Student: A lone arginine stands among the helical residues of this site on a tetratricopeptide repeat protein from Microbulbifer. What can a minibinder make of that surface?

The target sequence is MNLRYLCANHRQWLIDNTDRAEQAWLDWMERGRMLCEEGNHSEAIPYLGCAFDVAGMLLTREWPSYAVSATRFSDSAAQLMAAYRNQGDEKHHHYLLVGASSVLARQLGDRDKQQLAADCISALYSDGDGKPELLLAGEKPVSHGGASLQLH

The starting binder, 88 residues long, is MAKKKDKKKKEKDKKDKEILEKLLKFIDKFVELLDKLEEKSSPSPKKEFYKILDKVLKFIDKSGNGDLAKVLAKIFKQMKKVVELFFK

Modelled complex:
Amino acid sequence: MNLRYLCANHRQWLIDNTDRAEQAWLDWMERGRMLCEEGNHSEAIPYLGCAFDVAGMLLTREWPSYAVSATRFSDSAAQLMAAYRNQGDEKHHHYLLVGASSVLARQLGDRDKQQLAADCISALYSDGDGKPELLLAGEKPVSHGGASLQLH
Amino acid sequence: MAKKKDKKKKEKDKKDKEILEKLLKFIDKFVELLDKLEEKSSPSPKKEFYKILDKVLKFIDKSGNGDLAKVLAKIFKQMKKVVELFFK
């Protein structure tokens, strides 16, 4: 299963200019969203896929920040996953979920990024919207009679 | 001058970090395996791979109920589901 949608020449062209990459991401996400709203998920997938690839590149650079790039990456993953699910392509849907969450999990060891990374991963597992949920705002710890080991 | 209490906490934090790094490496190898298996005409799923995932999930459950453990459990549960759906 191939999770890369941009060819090598396109990737190089975008790597050379982060403003160009950001504009491409915005354009591809808008086009993909419009096609999904029209029910044209098969046509949306190339656009959402390219957006997913660009978002991954921008996340590696943390451009313009970790928070923006992680959120955009998660949004692209969720939209692409939803498009595959609507086509009945469960294989790509589950593959993307593991792949995208593994990329975001890289930052779980960094205290400054841990909460947002966890929120983005949880949003992918909740409904595939691509928007992080505020899991901490509405949750209370649930204690059951077992011993609890926590990181300090 | 490290105090005994500070030294024990520092060693626990280092051990927890090493465990996290190993789990993240395992996730990466799993994704690489999925990519390679798509290229084969006959996947070769292993009950041993499934048993390893189950042991990792039990370990994460026992280690704690923190937000990090919950997120990791979701990822490993999904890996288990992928094995069940595509490697049988």
């Amino acid at each position: 299963m191939n999770l890369r949608y941009l060819c090598a020449n396109h990737r190089q062209w975008l790597i050379d200019n982060t403003d160009r990459a950001e504009q491409a991401w915005l354009d591809w996400m808008e086009r993909g969203r419009m096609l999904c709203e029209e029910g044209n998920h098969s046509e949306a997938i190339p656009y959402l896929g390219c957006a997913f690839d660009v978002a991954g590149m921008l996340l590696t650079r943390e451009w313009p920040s970790y928070a923006v790039s992680a959120t955009r990456f998660s949004d692209s993953a969720a939209q692409l996953m939803a498009a595959y699910r609507n086509q009945g392509d469960e294989k790509h849907h589950h593959y993307l979920l593991v792949g995208a969450s593994s990329v975001l999990a890289r930052q779980l060891g960094d205290r400054d990024k841990q909460q947002l990374a966890a929120d983005c991963i949880s949003a992918l597992y909740s409904d595939g919207d691509g928007k992080p949920e505020l899991l901490l705002a509405g949750e209370k710890p649930v204690s059951h009679g077992g011993a609890s080991l926590q990181l300090h | 001058m490290a105090k005994k209490k500070d030294k024990k906490k520092k060693e626990k934090d280092k051990k927890d970090k090493e465990i996290l790094e190993k789990l993240l490496k395992f996730i990466d190898k799993f994704v690489e395996l999925l990519d390679k298996l798509e290229e084969k005409s006959s996947p070769s799923p292993k009950k041993e791979f499934y048993k390893i995932l189950d042991k990792v999930l039990k370990f994460i459950d026992k280690s704690g109920n923190g937000d990090l453990a919950k997120v990791l459990a979701k990822i490993f549960k999904q890996m288990k589901k992928v094995v069940e759906l595509f490697f049988k």

Tutor: Every structure and outcome here is computed rather than measured, with a model's rating of the interface standing in for binding. The start has no reliable pose. Each variant carries swaps in the binder and is compared with the reference, the best design so far.

Student: What does aspartate in place of Val31, in helix 1, do?

Tutor: It is far superior by the score and becomes the reference. A pose emerges in which Asp31 forms a salt bridge with the target's Arg106. Pairing opposite charges plausibly anchors the helix as valine cannot.

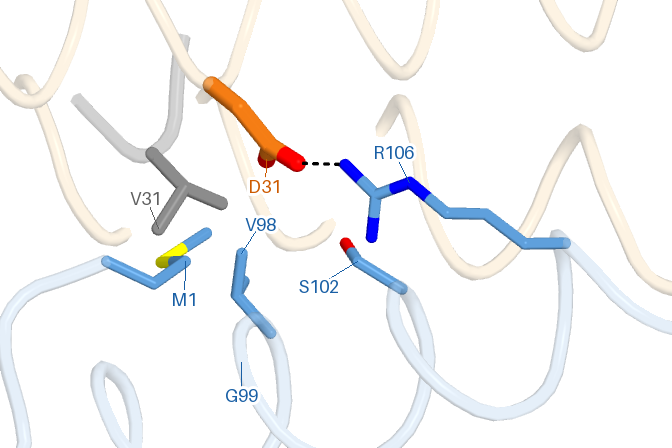
Aspartate in place of Val31 near Ser102 and Arg106, with the old side chain gray, the new orange and target residues blue. The close-ups each come from a single predicted structure, whose polar contacts are dashed; the discussion ignores those that don't recur across predictions.

Student: And asparagine in place of Asp31?

Tutor: That variant is far inferior, with no dependable pose left. Asparagine has nearly the same shape but no charge, which suggests the salt bridge is what matters. Asp31 stays.

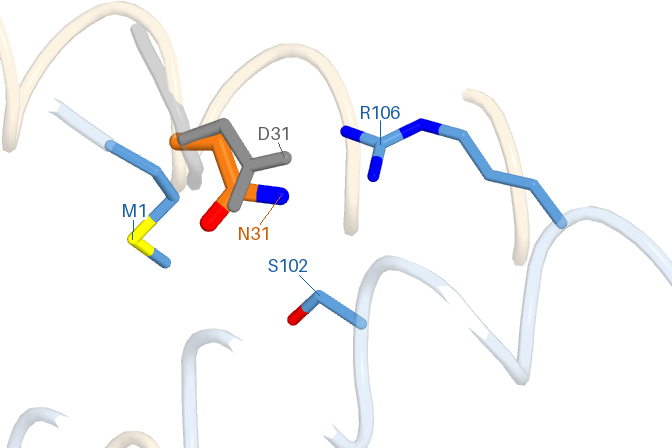
Asparagine in place of Asp31, overlaid on the earlier pose near the target's Arg106.

Student: How about tyrosine in place of Glu38, in the loop after helix 1?

Tutor: The score is essentially unchanged, so Glu38 remains. Glutamate touches and hydrogen-bonds to the target's Tyr95. The ring rests against Asn2, Leu3 and Tyr95 and hydrogen-bonds to His92, apparently trading one adequate arrangement for another.

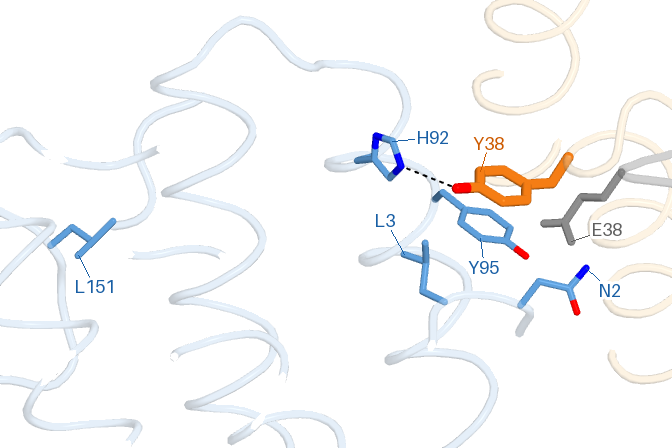
Tyrosine in place of Glu38, with the target's Asn2, Leu3, His92 and Tyr95.

Student: What of tyrosine in place of Lys81, in helix 3?

Tutor: It ties with the reference and is not kept. Both side chains lean on the target's His94, so the ring seems to add little.

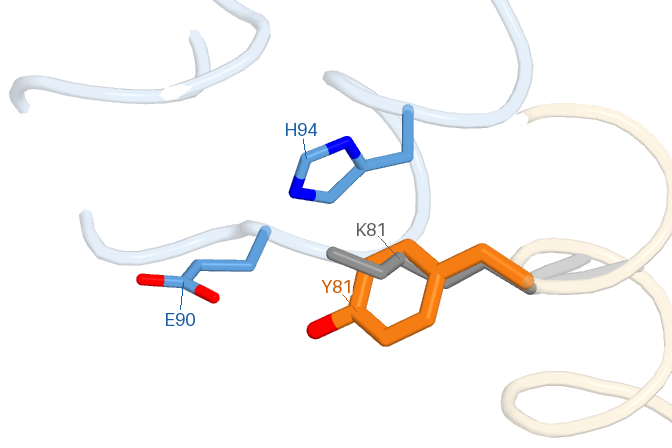
Tyrosine in place of Lys81, near the target's Glu90 and His94.

Student: Valine in place of Leu20, in helix 1?

Tutor: Level by the score, so leucine stays. The shorter hydrophobic side chain still reaches the target's Leu108.

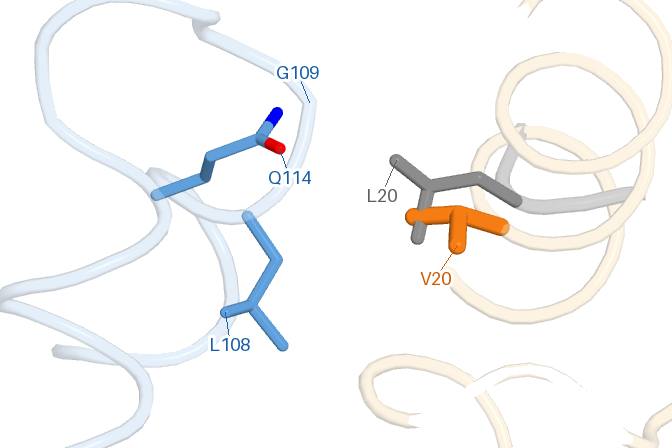
Valine in place of Leu20, near the target's Leu108 and Gly109.

Student: What about tyrosine in place of Phe86, late in helix 3?

Tutor: This one is superior and is carried forward. Phenylalanine lies against the target's Lys91 and Tyr95. Tyrosine keeps both contacts and adds hydrogen bonds to His94 and the backbone of Glu90 and Lys91. Its hydroxyl probably suits this polar spot, although some neighboring binder contacts are lost.

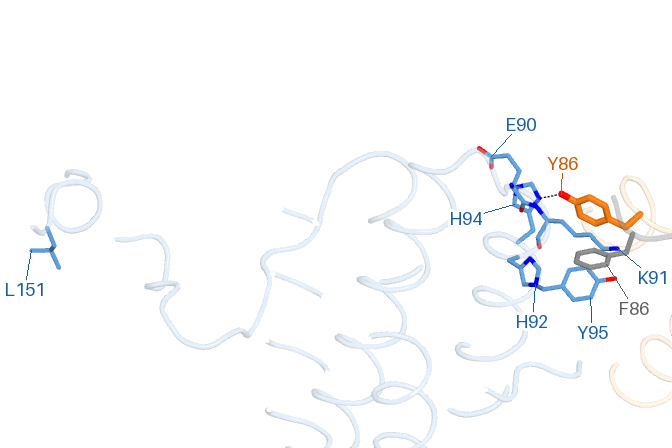
Tyrosine in place of Phe86, among the target's Glu90, Lys91, His94 and Tyr95.

Student: How does asparagine in place of Asp28, in helix 1, fare?

Tutor: By the score it is far inferior, and it is dropped. Asp28 makes a second salt bridge to the target's Arg106, which asparagine only grazes. That arginine appears to want both carboxylates, one helical turn apart.

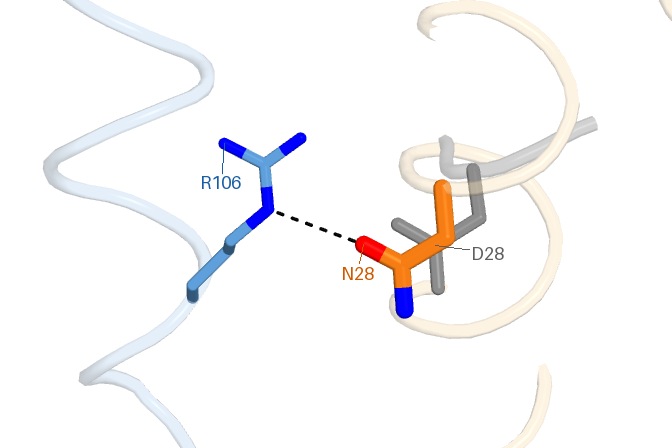
Asparagine in place of Asp28, beside the target's Arg106.

Student: And lysine in place of Glu38?

Tutor: Inferior, so glutamate stays. Its contacts with the target's Met1 and Tyr95 vanish, lysine finds no lasting partner, and the binder's Asp31 loses its salt bridge. Since tyrosine is tolerated here, the trouble may be the positive charge rather than the missing negative one.

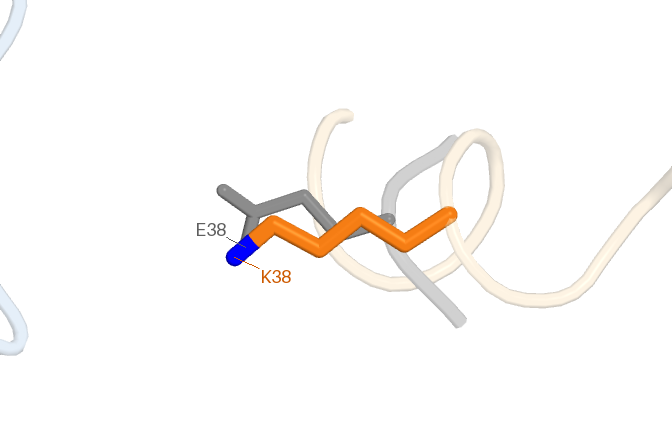
Lysine in place of Glu38, with no target residue close enough to draw.

Student: What about aspartate in place of Glu32, in helix 1, with leucine in place of Lys74, in helix 3?

Tutor: The pair is inferior and is set aside. Neither acid at 32 holds the target. Leucine keeps lysine's contact with the target's Tyr125 and adds a backbone hydrogen bond to it, but the pose moves and the Asp31 salt bridge breaks. That loss may explain the result, though neither swap can be singled out.

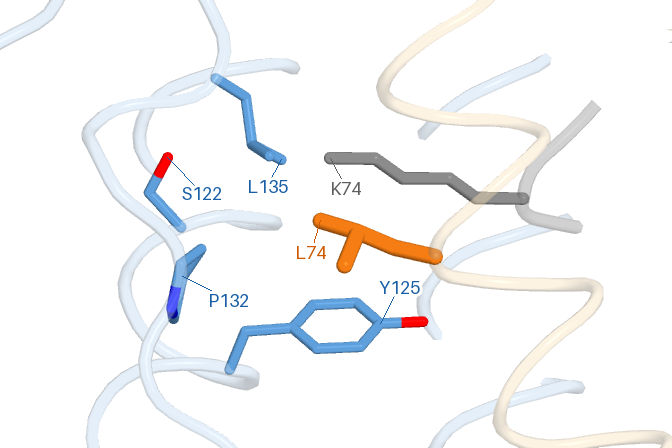
Leucine in place of Lys74, near the target's Tyr125 and Leu135.

Student: Phenylalanine in place of Leu72 and lysine in place of Gln78, both in helix 3?

Tutor: Together they are superior by the score and give a new reference. Phenylalanine covers the target's Leu108, as leucine does. Lysine keeps glutamine's contacts with Leu97, Val98 and Tyr125 and also reaches His94, while helix 1 gains contacts too. Fuller packing is a plausible cause, but the credit belongs to the pair.

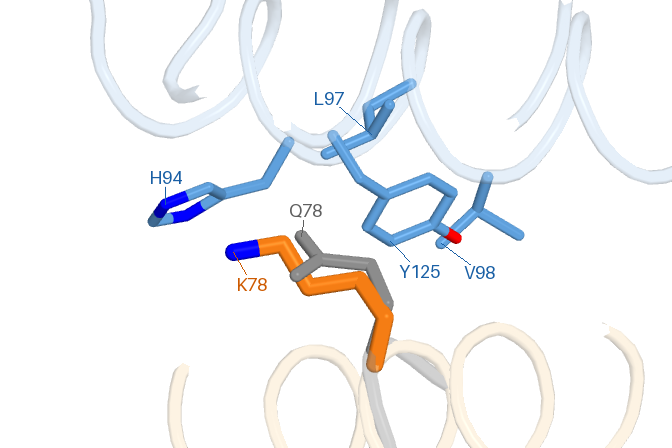
Lysine in place of Gln78, with the target's His94, Leu97, Val98 and Tyr125.

Student: Asparagine in place of Asp13 and threonine in place of Leu20, both in helix 1?

Tutor: The score hardly moves, and neither is adopted. The salt bridge from Asp13 to the target's Arg111 fades to a glancing touch, and threonine keeps Leu108 but loses Gly109. This bridge looks dispensable, unlike those to Arg106.

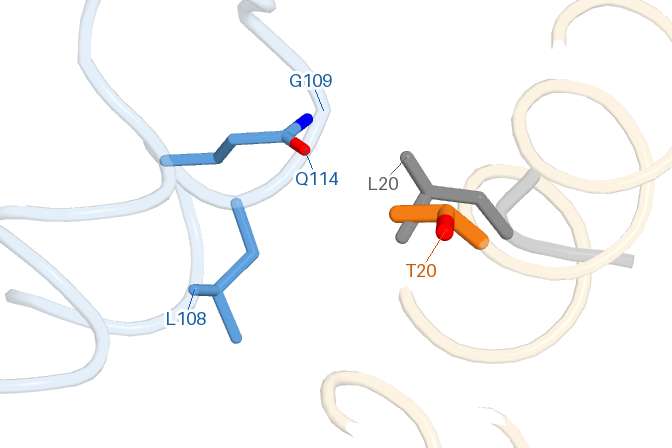
Threonine in place of Leu20, near the target's Leu108 and Gly109.

Student: What about leucine in place of Ile75 and valine in place of Leu85, in helix 3?

Tutor: That variant is far inferior, and the reference stands. Isoleucine sits against the target's Ser101, Ile121 and Tyr125, which leucine merely brushes in a shifted pose. Valine at 85 loses an already faint contact with His94. Leucine's different branching may fit poorly, but the two effects cannot be separated.

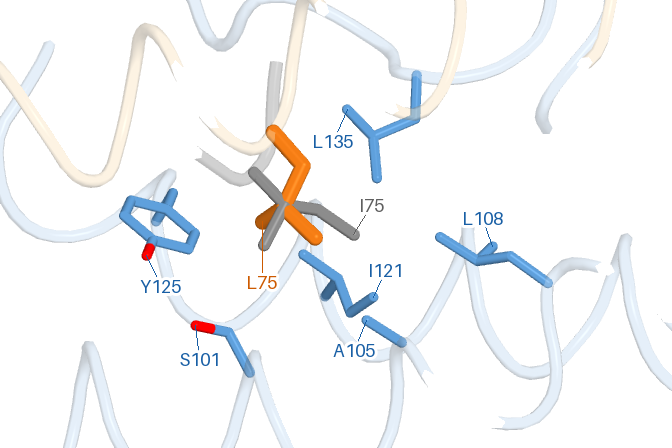
Leucine in place of Ile75, near the target's Ser101, Ile121 and Tyr125.

Student: And valine in place of Ile75?

Tutor: Superior by the score, making it the reference. Valine keeps the target's Ile121 and exchanges Ser101 and Tyr125 for Leu135. The binder resettles, its Lys74 hydrogen-bonding to the backbone of Leu135 and its Leu37 meeting Tyr95, while some other contacts go. A smaller side chain, still branched close to the backbone, may permit this seating.

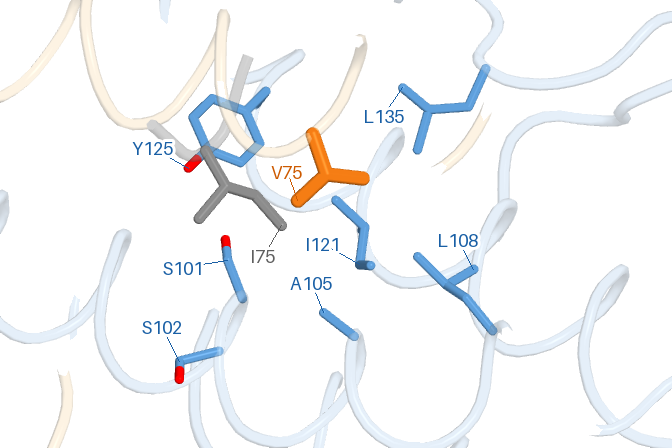
Valine in place of Ile75, near the target's Ile121 and Leu135.

Student: What does tyrosine in place of Lys81 do on this reference?

Tutor: Now it is far inferior and is rejected. Lys81 has no stable contact in this pose. Tyrosine reaches the target's His94, but the binder shifts, losing the Lys74 hydrogen bond and the Leu37 contact. A swap that is harmless in one pose can apparently upset another.

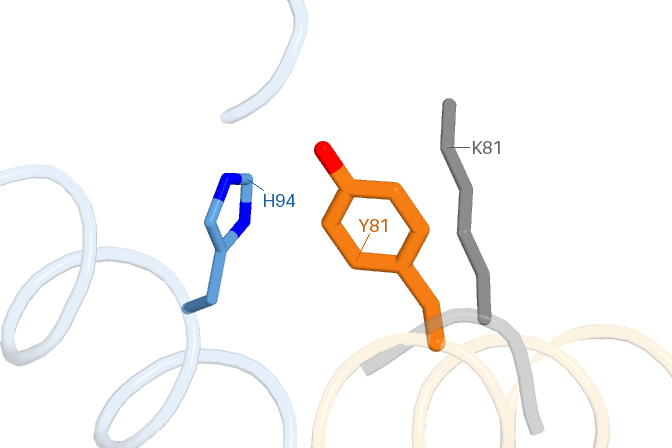
Tyrosine in place of Lys81, beside the target's His94.

Student: Methionine in place of Lys74?

Tutor: The score rates it far inferior, so lysine stays. Methionine rests on the target's Tyr125, the hydrogen bond to Leu135 is gone, and the pose changes. Its side chain cannot donate a hydrogen bond, which probably matters beside that loop.

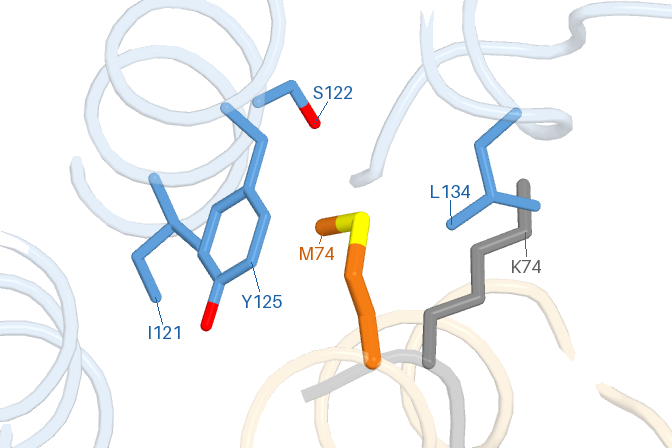
Methionine in place of Lys74, near the target's Tyr125 and Leu134.

Student: How about histidine in place of Phe30, in helix 1?

Tutor: Far inferior, with no trustworthy pose, and Phe30 is retained. Phenylalanine lies across the target's Val98 and Ser102, where a smaller, polar ring is presumably a poor cover for the hydrophobic valine.

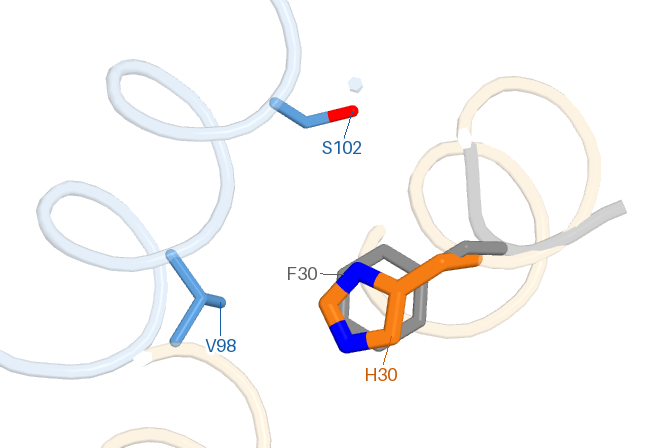
Histidine in place of Phe30, overlaid on the earlier pose near the target's Val98 and Ser102.

Student: Arginine in place of Lys9 and isoleucine in place of Leu20, in helix 1?

Tutor: This variant is inferior and goes no further. Position 9 has no persistent contact either way. Leucine touches the target's Gly109, while isoleucine only skims it, Leu108 and Gln114 as the pose shifts. Position 20 tolerates valine and threonine in earlier references, so the cause is unclear.

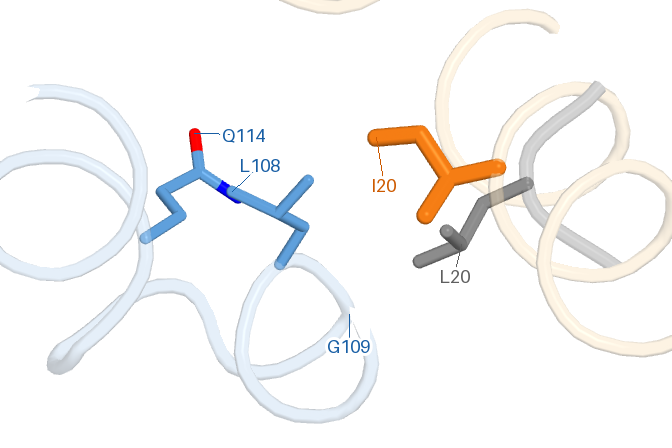
Isoleucine in place of Leu20, near the target's Leu108, Gly109 and Gln114.

Student: Valine in place of Ile27, in helix 1, with glutamate in place of Asp67, in helix 3?

Tutor: By the score the pair is far inferior, yielding no reliable pose, and is discarded. Ile27 nestles against the target's Ala105 and Arg106, whereas Asp67 holds nothing steadily. Shortening Ile27 is the likelier cause, though it is never tested alone.

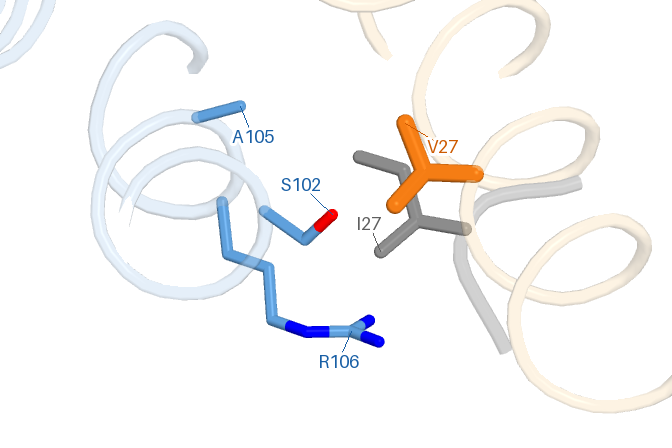
Valine in place of Ile27, near the target's Ala105 and Arg106.

Student: Which design is best overall?

Tutor: The one combining Asp31, Phe72, Val75, Lys78 and Tyr86. It is far superior to the start by the score, with a confidently predicted interface.

Its sequence is MAKKKDKKKKEKDKKDKEILEKLLKFIDKFDELLDKLEEKSSPSPKKEFYKILDKVLKFIDKSGNGDLAKVFAKVFKKMKKVVELYFK

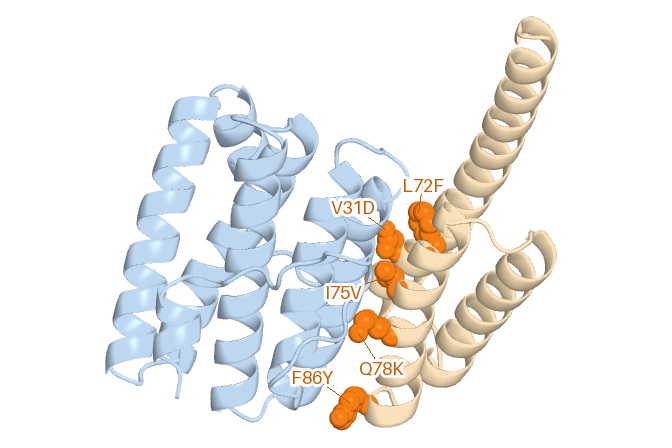
The final complex, target pale blue and binder pale orange, with side chains changed from the start as orange spheres.

Student: So what does this target want from a binder?

Tutor: The predictions favor two aspartates, at binder positions 28 and 31, paired with the target's Arg106, and hydrophobic Ile27 and Phe30 alongside, over Ala105 and Val98. In helix 3 they favor a small valine at 75 against the target's Ile121 and Leu135, a lysine at 74 to hydrogen-bond with that loop's backbone, and tyrosine at 86 beside His94. Phe72 and Lys78 are favored as a pair, the first on the target's Leu108 and the second ending up salt-bridged to Glu133.

They disfavor neutralizing either aspartate, histidine at 30, lysine at 38, a hydrophobic replacement at 74 and, in the final pose, tyrosine at 81.